# Fitting a nanobody to a bacterial DUF1801 protein

This site on a bacterial DUF1801 domain-containing protein posed a mixed chemical problem. A helix offered aliphatic side chains beside an aspartate, while neighboring strands and loops presented tyrosines, charged groups and exposed backbone. A binder had to cover the greasy parts without stranding polar atoms.

Target sequence: MTTDAVAALLEDIRVLGENQHQLVQTVRMHLCHLFPAIKEEVKYGGIVFSQDGPFCGVYAYTQHVSVELSQGAKIRDAWGFLQGSGQFRRHLKLRCMADVAQQHLDDYLLLAYQATKH

Starting nanobody (VHH): DVQLVESGGGLVQPGGSLRLSCAASGRTFSDYTFGWFRQAPGKEREFVVAIGPDGRTDDAVSLEGRFTISRDNAKNTVYLQINSLRPEDTAVYYCASGDEYQRGILSLRSTYDYWGQGTLVTVSS

None of these binders was made or assayed, and all structures and binding effects were computed. Residues are numbered sequentially along each chain, not by an antibody scheme.

At the outset, the binder's CDR2 lay against target Tyr44, Tyr61 and Thr62, while CDR3 reached from Tyr44 to the helix. Each variant was compared with the baseline, the best design up to that point.

## Isoleucine 105 to phenylalanine

Swapping isoleucine 105 to phenylalanine was likely a setback. This CDR3 isoleucine had rested against Asp12, Ile13 and Leu16 of the target helix, and the variant could not be placed reliably. A rigid ring may have been too large for that surface.

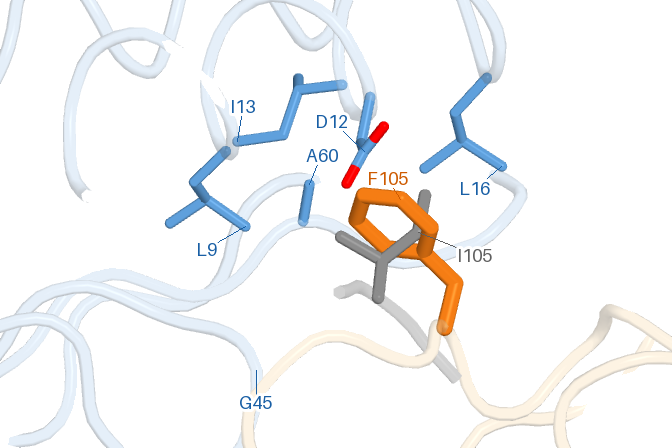
Isoleucine 105 (gray, the old side chain) to phenylalanine (orange, the new one), with target residues in blue, including Asp12, Ile13 and Leu16. The close-ups each come from a single predicted structure, whose polar contacts are dashed; the description keeps to bonds found in a majority of the models.

## Aspartate 58 to lysine, glutamine 102 to arginine

The variant with aspartate 58 to lysine and glutamine 102 to arginine was expected to bind more weakly than the baseline. Asp58 in CDR2 had packed against target Tyr61 and Thr62, hydrogen bonding to the threonine's side chain and backbone. Gln102 in CDR3 had hydrogen bonded to the backbone of target Tyr44 and Gly45. No dependable pose emerged, and either long cation could have disrupted these bonds.

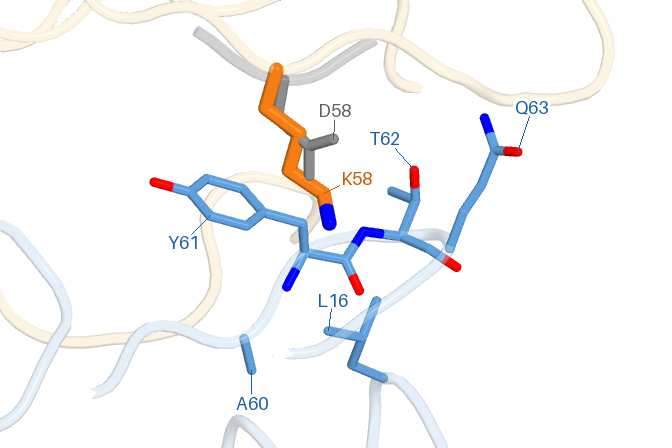
Aspartate 58 to lysine near target Tyr61 and Thr62, with the variant laid onto the earlier pose.

## Aspartate 58 to serine

The thing to know about aspartate 58 to serine is that it was predicted to weaken the interaction. Even this small polar replacement left the pose uncertain. A short hydroxyl probably could not reproduce the carboxylate's hold on target Thr62.

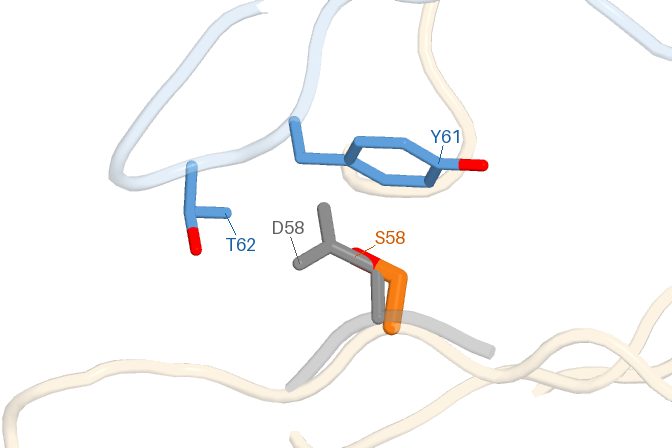
Aspartate 58 to serine beside target Tyr61 and Thr62, with the variant overlaid on the earlier pose.

## Glutamine 102 to phenylalanine

Glutamine 102 to phenylalanine was likely a step backward. The glutamine had both packed and hydrogen bonded along target Tyr44 and Gly45, whereas the variant found no convincing position. Phenylalanine has no polar side-chain atoms to offer that backbone, which may have been the trouble.

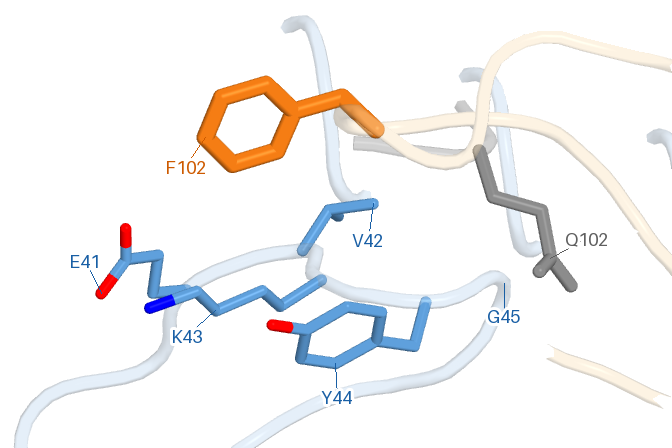
Glutamine 102 to phenylalanine, with target Glu41 through Gly45.

## Tyrosine 101 to glutamate, leucine 106 to serine

Combining tyrosine 101 to glutamate with leucine 106 to serine was predicted to give weaker binding. In CDR3, Tyr101 had made a backbone-to-backbone hydrogen bond with target Tyr44, and Leu106 had only grazed target Tyr61. The variant lacked a trustworthy pose. Neither old contact clearly depended on the side chain, so the cause remained open.

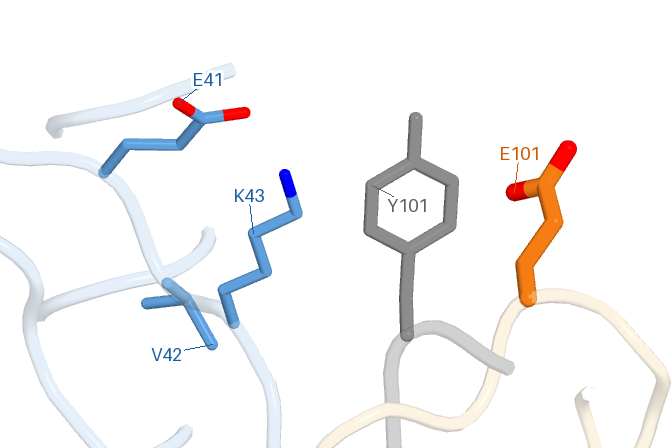
Tyrosine 101 to glutamate near target Glu41, Val42 and Lys43, with the variant set onto the earlier pose.

## Glutamate 100 to histidine, leucine 106 to proline

Glutamate 100 to histidine with leucine 106 to proline was predicted to loosen the interaction. The original CDR3 residues had only brushed target Tyr44 and Tyr61, respectively, yet the pose became unreliable. Proline restricts the backbone and might have distorted the loop, though the histidine could also have contributed.

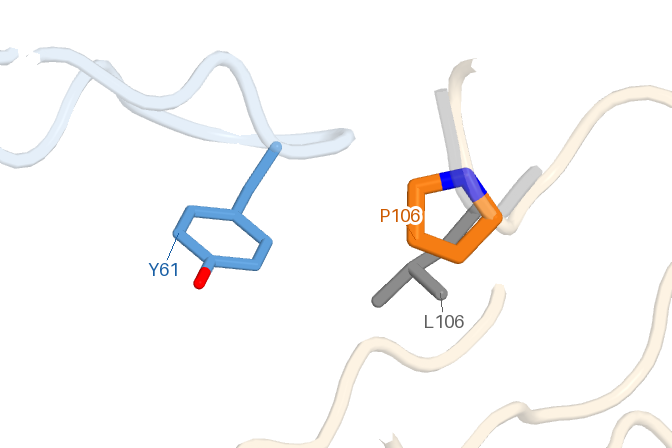
Leucine 106 to proline beside target Tyr61.

## Glutamate 100 to arginine, arginine 103 to methionine

Glutamate 100 to arginine with arginine 103 to methionine was likely a large improvement, and this variant became the baseline. Position 100 stayed at the fringe of target Tyr44. Arg103 in CDR3 had scarcely reached target Leu9 and Val42, but Met103 packed against target Tyr59 and Glu68, and its backbone hydrogen bonded to target Tyr44 and Tyr61.

The whole pose shifted. Binder Tyr101 now packed against target Tyr44, and binder Gly104 took over its backbone bond to that residue. Binder Arg56 moved from target Tyr59 to His91, and binder Pro53 left target Tyr44. A flexible, uncharged methionine plausibly settled into the interface more easily than arginine, but the two swaps were never separated.

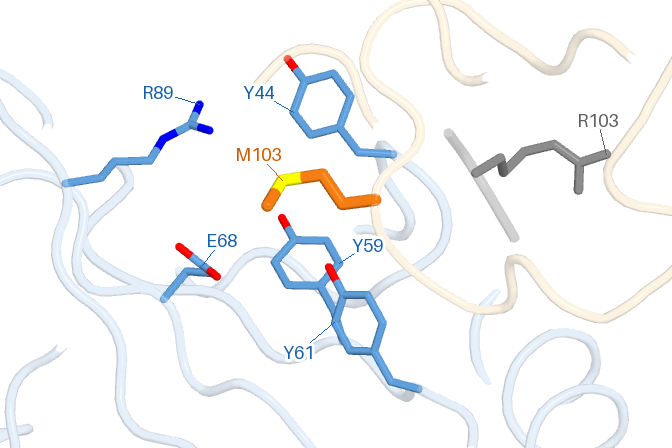
Arginine 103 to methionine among target Tyr44, Tyr59, Tyr61 and Glu68, with the old binder laid onto the new pose.

## Leucine 106 to lysine

The leucine 106 to lysine variant was expected to bind far more weakly than this baseline. The leucine had made only glancing contact with target Tyr61, yet with lysine there was no credible pose. So small a contact did not explain so large a loss.

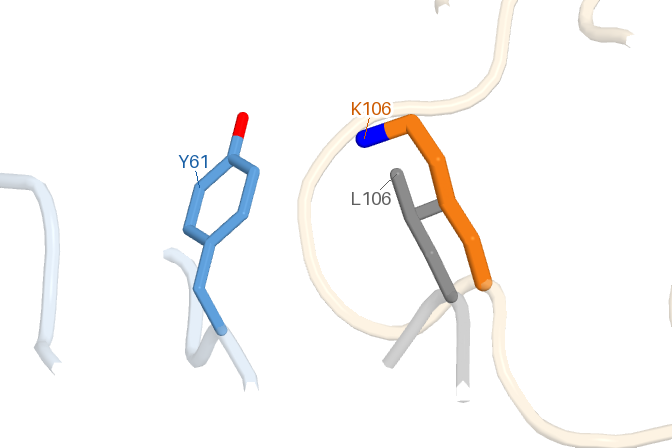
Leucine 106 to lysine next to target Tyr61.

## Aspartate 59 to tyrosine

Aspartate 59 to tyrosine was predicted to leave the interaction about the same, and it was not kept. Both versions of this CDR2 residue hydrogen bonded to target Thr62 through their own backbone, which probably explained the indifference to the side chain.

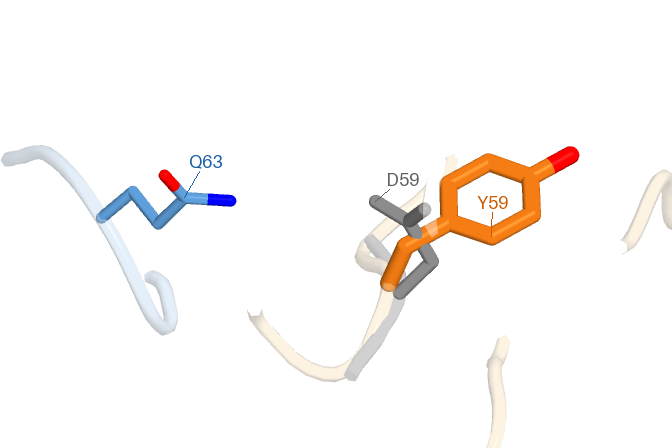
Binder aspartate 59 to tyrosine near target Gln63.

## Aspartate 58 to proline, glycine 104 to tyrosine

Aspartate 58 to proline with glycine 104 to tyrosine was likely a major setback. The variant could not be positioned with any assurance. Proline removed the carboxylate that bonded to target Thr62, while tyrosine added bulk where the CDR3 backbone met that of target Tyr44. Either could have been enough.

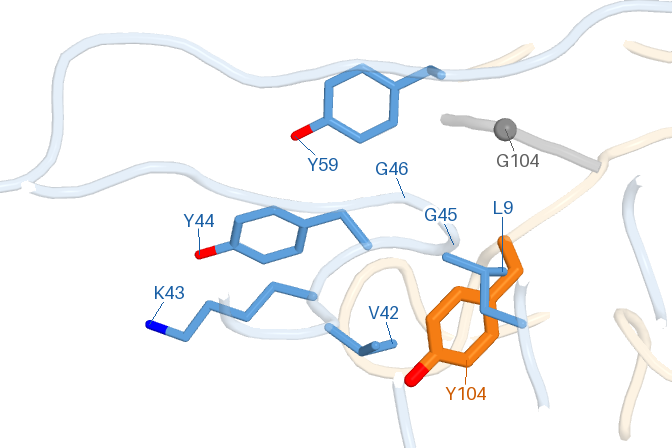
Glycine 104 to tyrosine near target Tyr44, Gly45 and Tyr59, with the variant superposed on the earlier pose.

## Leucine 108 to tyrosine

The leucine 108 to tyrosine variant was expected to bind much more weakly. This CDR3 leucine had lain against Asp12 and Val15 of the target helix, and its replacement yielded no firm pose. As at binder position 105, the helix seemed to suit an aliphatic side chain better than a ring.

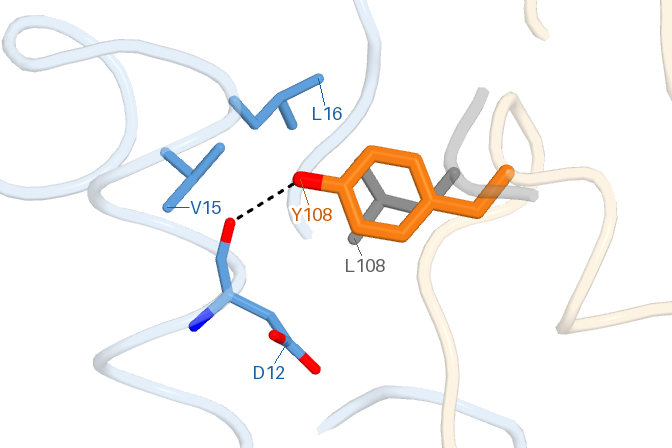
Leucine 108 to tyrosine against target Asp12, Val15 and Leu16.

## Aspartate 58 to phenylalanine, aspartate 59 to glutamine

Aspartate 58 to phenylalanine with aspartate 59 to glutamine was predicted to weaken the interaction sharply. Both aspartates had bonded to target Thr62, and the new pose was too uncertain to read. Suspicion fell mainly on position 58, since serine alone had hurt there and position 59 had tolerated tyrosine.

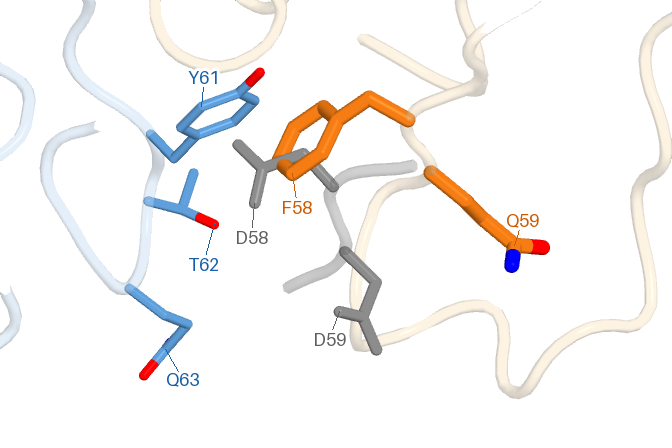
Aspartate 58 to phenylalanine and aspartate 59 to glutamine, facing target Tyr61, Thr62 and Gln63.

## Serine 107 to glycine

Serine 107 to glycine was likely an improvement, and it was carried forward. Before and after, this CDR3 position only skimmed target Leu16 and Thr62. Elsewhere, binder Met103 gained packing against target Tyr44 and Arg89, binder Asp59 moved its backbone bond from target Thr62 to Gln63, and framework Phe47 lost contact with target Thr62. Glycine's conformational freedom may have let the loop settle differently.

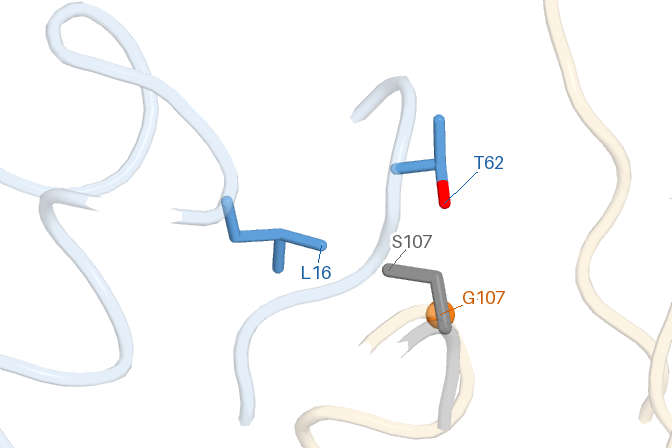
Serine 107 to glycine near target Leu16 and Thr62.

## Leucine 106 to lysine, alongside glycine 107

On this background, the leucine 106 to lysine variant was expected to bind more strongly, and it became the baseline. Lysine turned a faint contact with target Tyr61 into a hydrogen bond. Binder Met103 gave up its bond to that tyrosine and its packing on target Arg89, and binder Ile105 lost contact with target Gly45.

The same swap had fared very badly beside Ser107, and the two backgrounds differed only there. The glycine perhaps gave the loop enough freedom to accommodate the lysine.

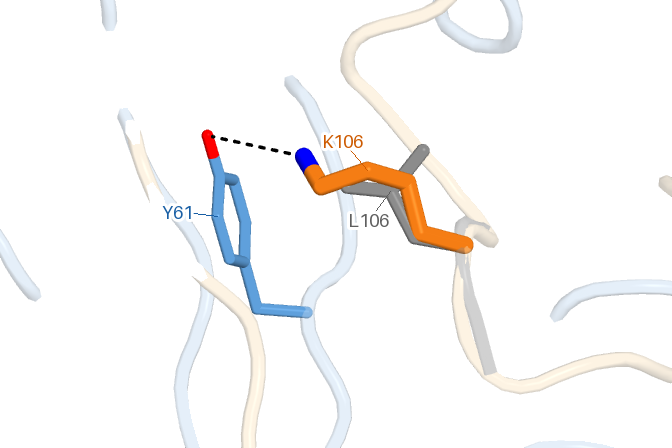
Leucine 106 to lysine, shown with target Tyr61.

## Aspartate 54 to glutamate

The thing to know about aspartate 54 to glutamate is that it greatly weakened predicted binding. This CDR2 aspartate had formed a salt bridge with target Arg89 in the starting design but by now hardly touched it. Glutamate kept the charge and brushed target Tyr61 instead. These marginal contacts did not account for the loss.

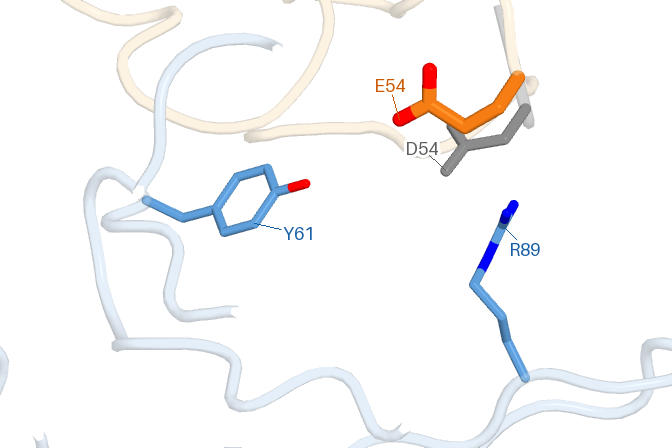
Aspartate 54 to glutamate, with target Tyr61 and Arg89.

## Aspartate 54 to asparagine, isoleucine 105 to valine

Aspartate 54 to asparagine with isoleucine 105 to valine was likely a large step backward. Asn54 made no lasting contact with the target. Ile105 had by this stage been packing against target Leu9 and bonding backbone to backbone with target Ala60. The shorter valine kept the bond but lost the packing, and binder Met103 stopped packing against target Tyr44. The blame could not be divided between the swaps.

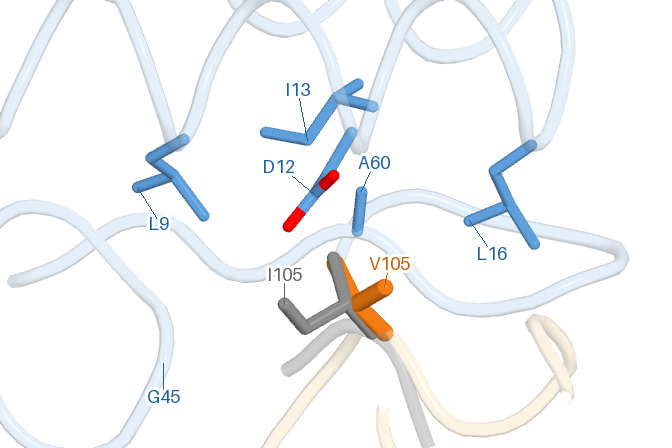
Isoleucine 105 to valine, with target Leu9, Ile13, Leu16 and Ala60.

## Isoleucine 105 to valine, lysine 106 to leucine

The variant with isoleucine 105 to valine and lysine 106 to leucine was predicted to bind more weakly than the baseline. Valine again kept the backbone bond to target Ala60 without packing on target Leu9. Leucine gave up the hydrogen bond to target Tyr61, although binder Met103 regained its own. Both losses plausibly mattered.

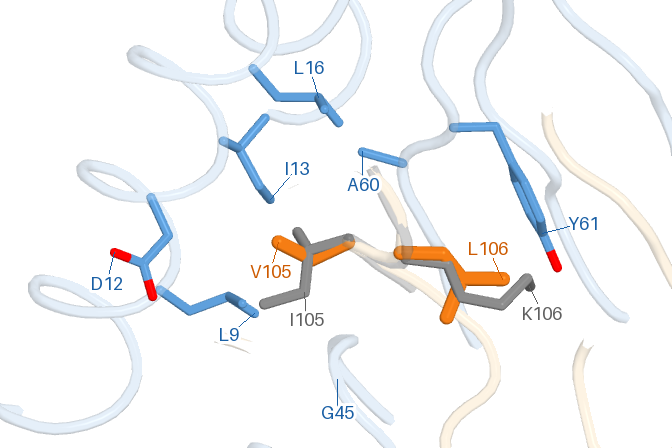
Isoleucine 105 to valine and lysine 106 to leucine, near target Leu9, Ala60 and Tyr61.

## What this target wants from a binder

The best design carried four CDR3 swaps: glutamate 100 to arginine, arginine 103 to methionine, leucine 106 to lysine and serine 107 to glycine. It had a confidently modelled interface and was predicted to bind far better than the starting nanobody.

Final sequence: DVQLVESGGGLVQPGGSLRLSCAASGRTFSDYTFGWFRQAPGKEREFVVAIGPDGRTDDAVSLEGRFTISRDNAKNTVYLQINSLRPEDTAVYYCASGDRYQMGIKGLRSTYDYWGQGTLVTVSS

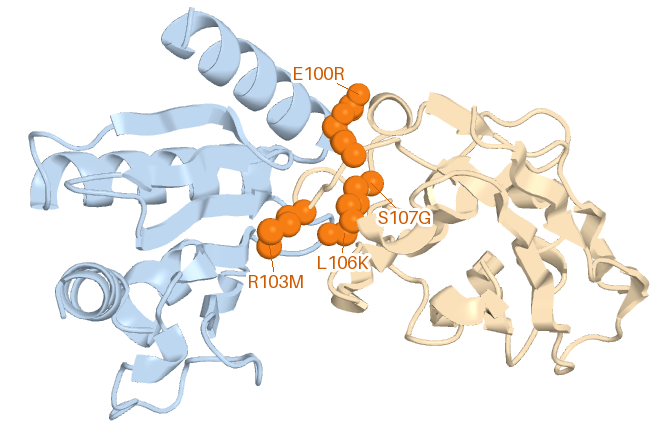
The final complex, with the target pale blue, the binder pale orange and the changed side chains as orange spheres.

In CDR2, the predictions favored aspartate at 58 to hydrogen bond with target Thr62. Binder Arg56, never varied, formed a salt bridge with target Glu68 and a hydrogen bond with His91. Position 59 worked through its backbone and tolerated tyrosine, whereas Asp54 was best left alone despite its slight contact.

In CDR3, they favored methionine at 103, introduced together with Arg100, against target Tyr44, Tyr59 and Glu68. Binder Tyr101 packed on target Tyr44, while Met103 and Gly104 paired with its backbone. The target helix suited branched aliphatic residues, with binder Ile105 on Leu9 and binder Leu108 on Asp12, Val15 and Leu16. Lysine at 106 was favored as a partner for target Tyr61, but only with glycine beside it.

The predictions argued against replacing either aspartate 54 or 58, against aromatic rings at 102, 105 or 108 in the poses where they were tried, and, less firmly, against shortening Ile105.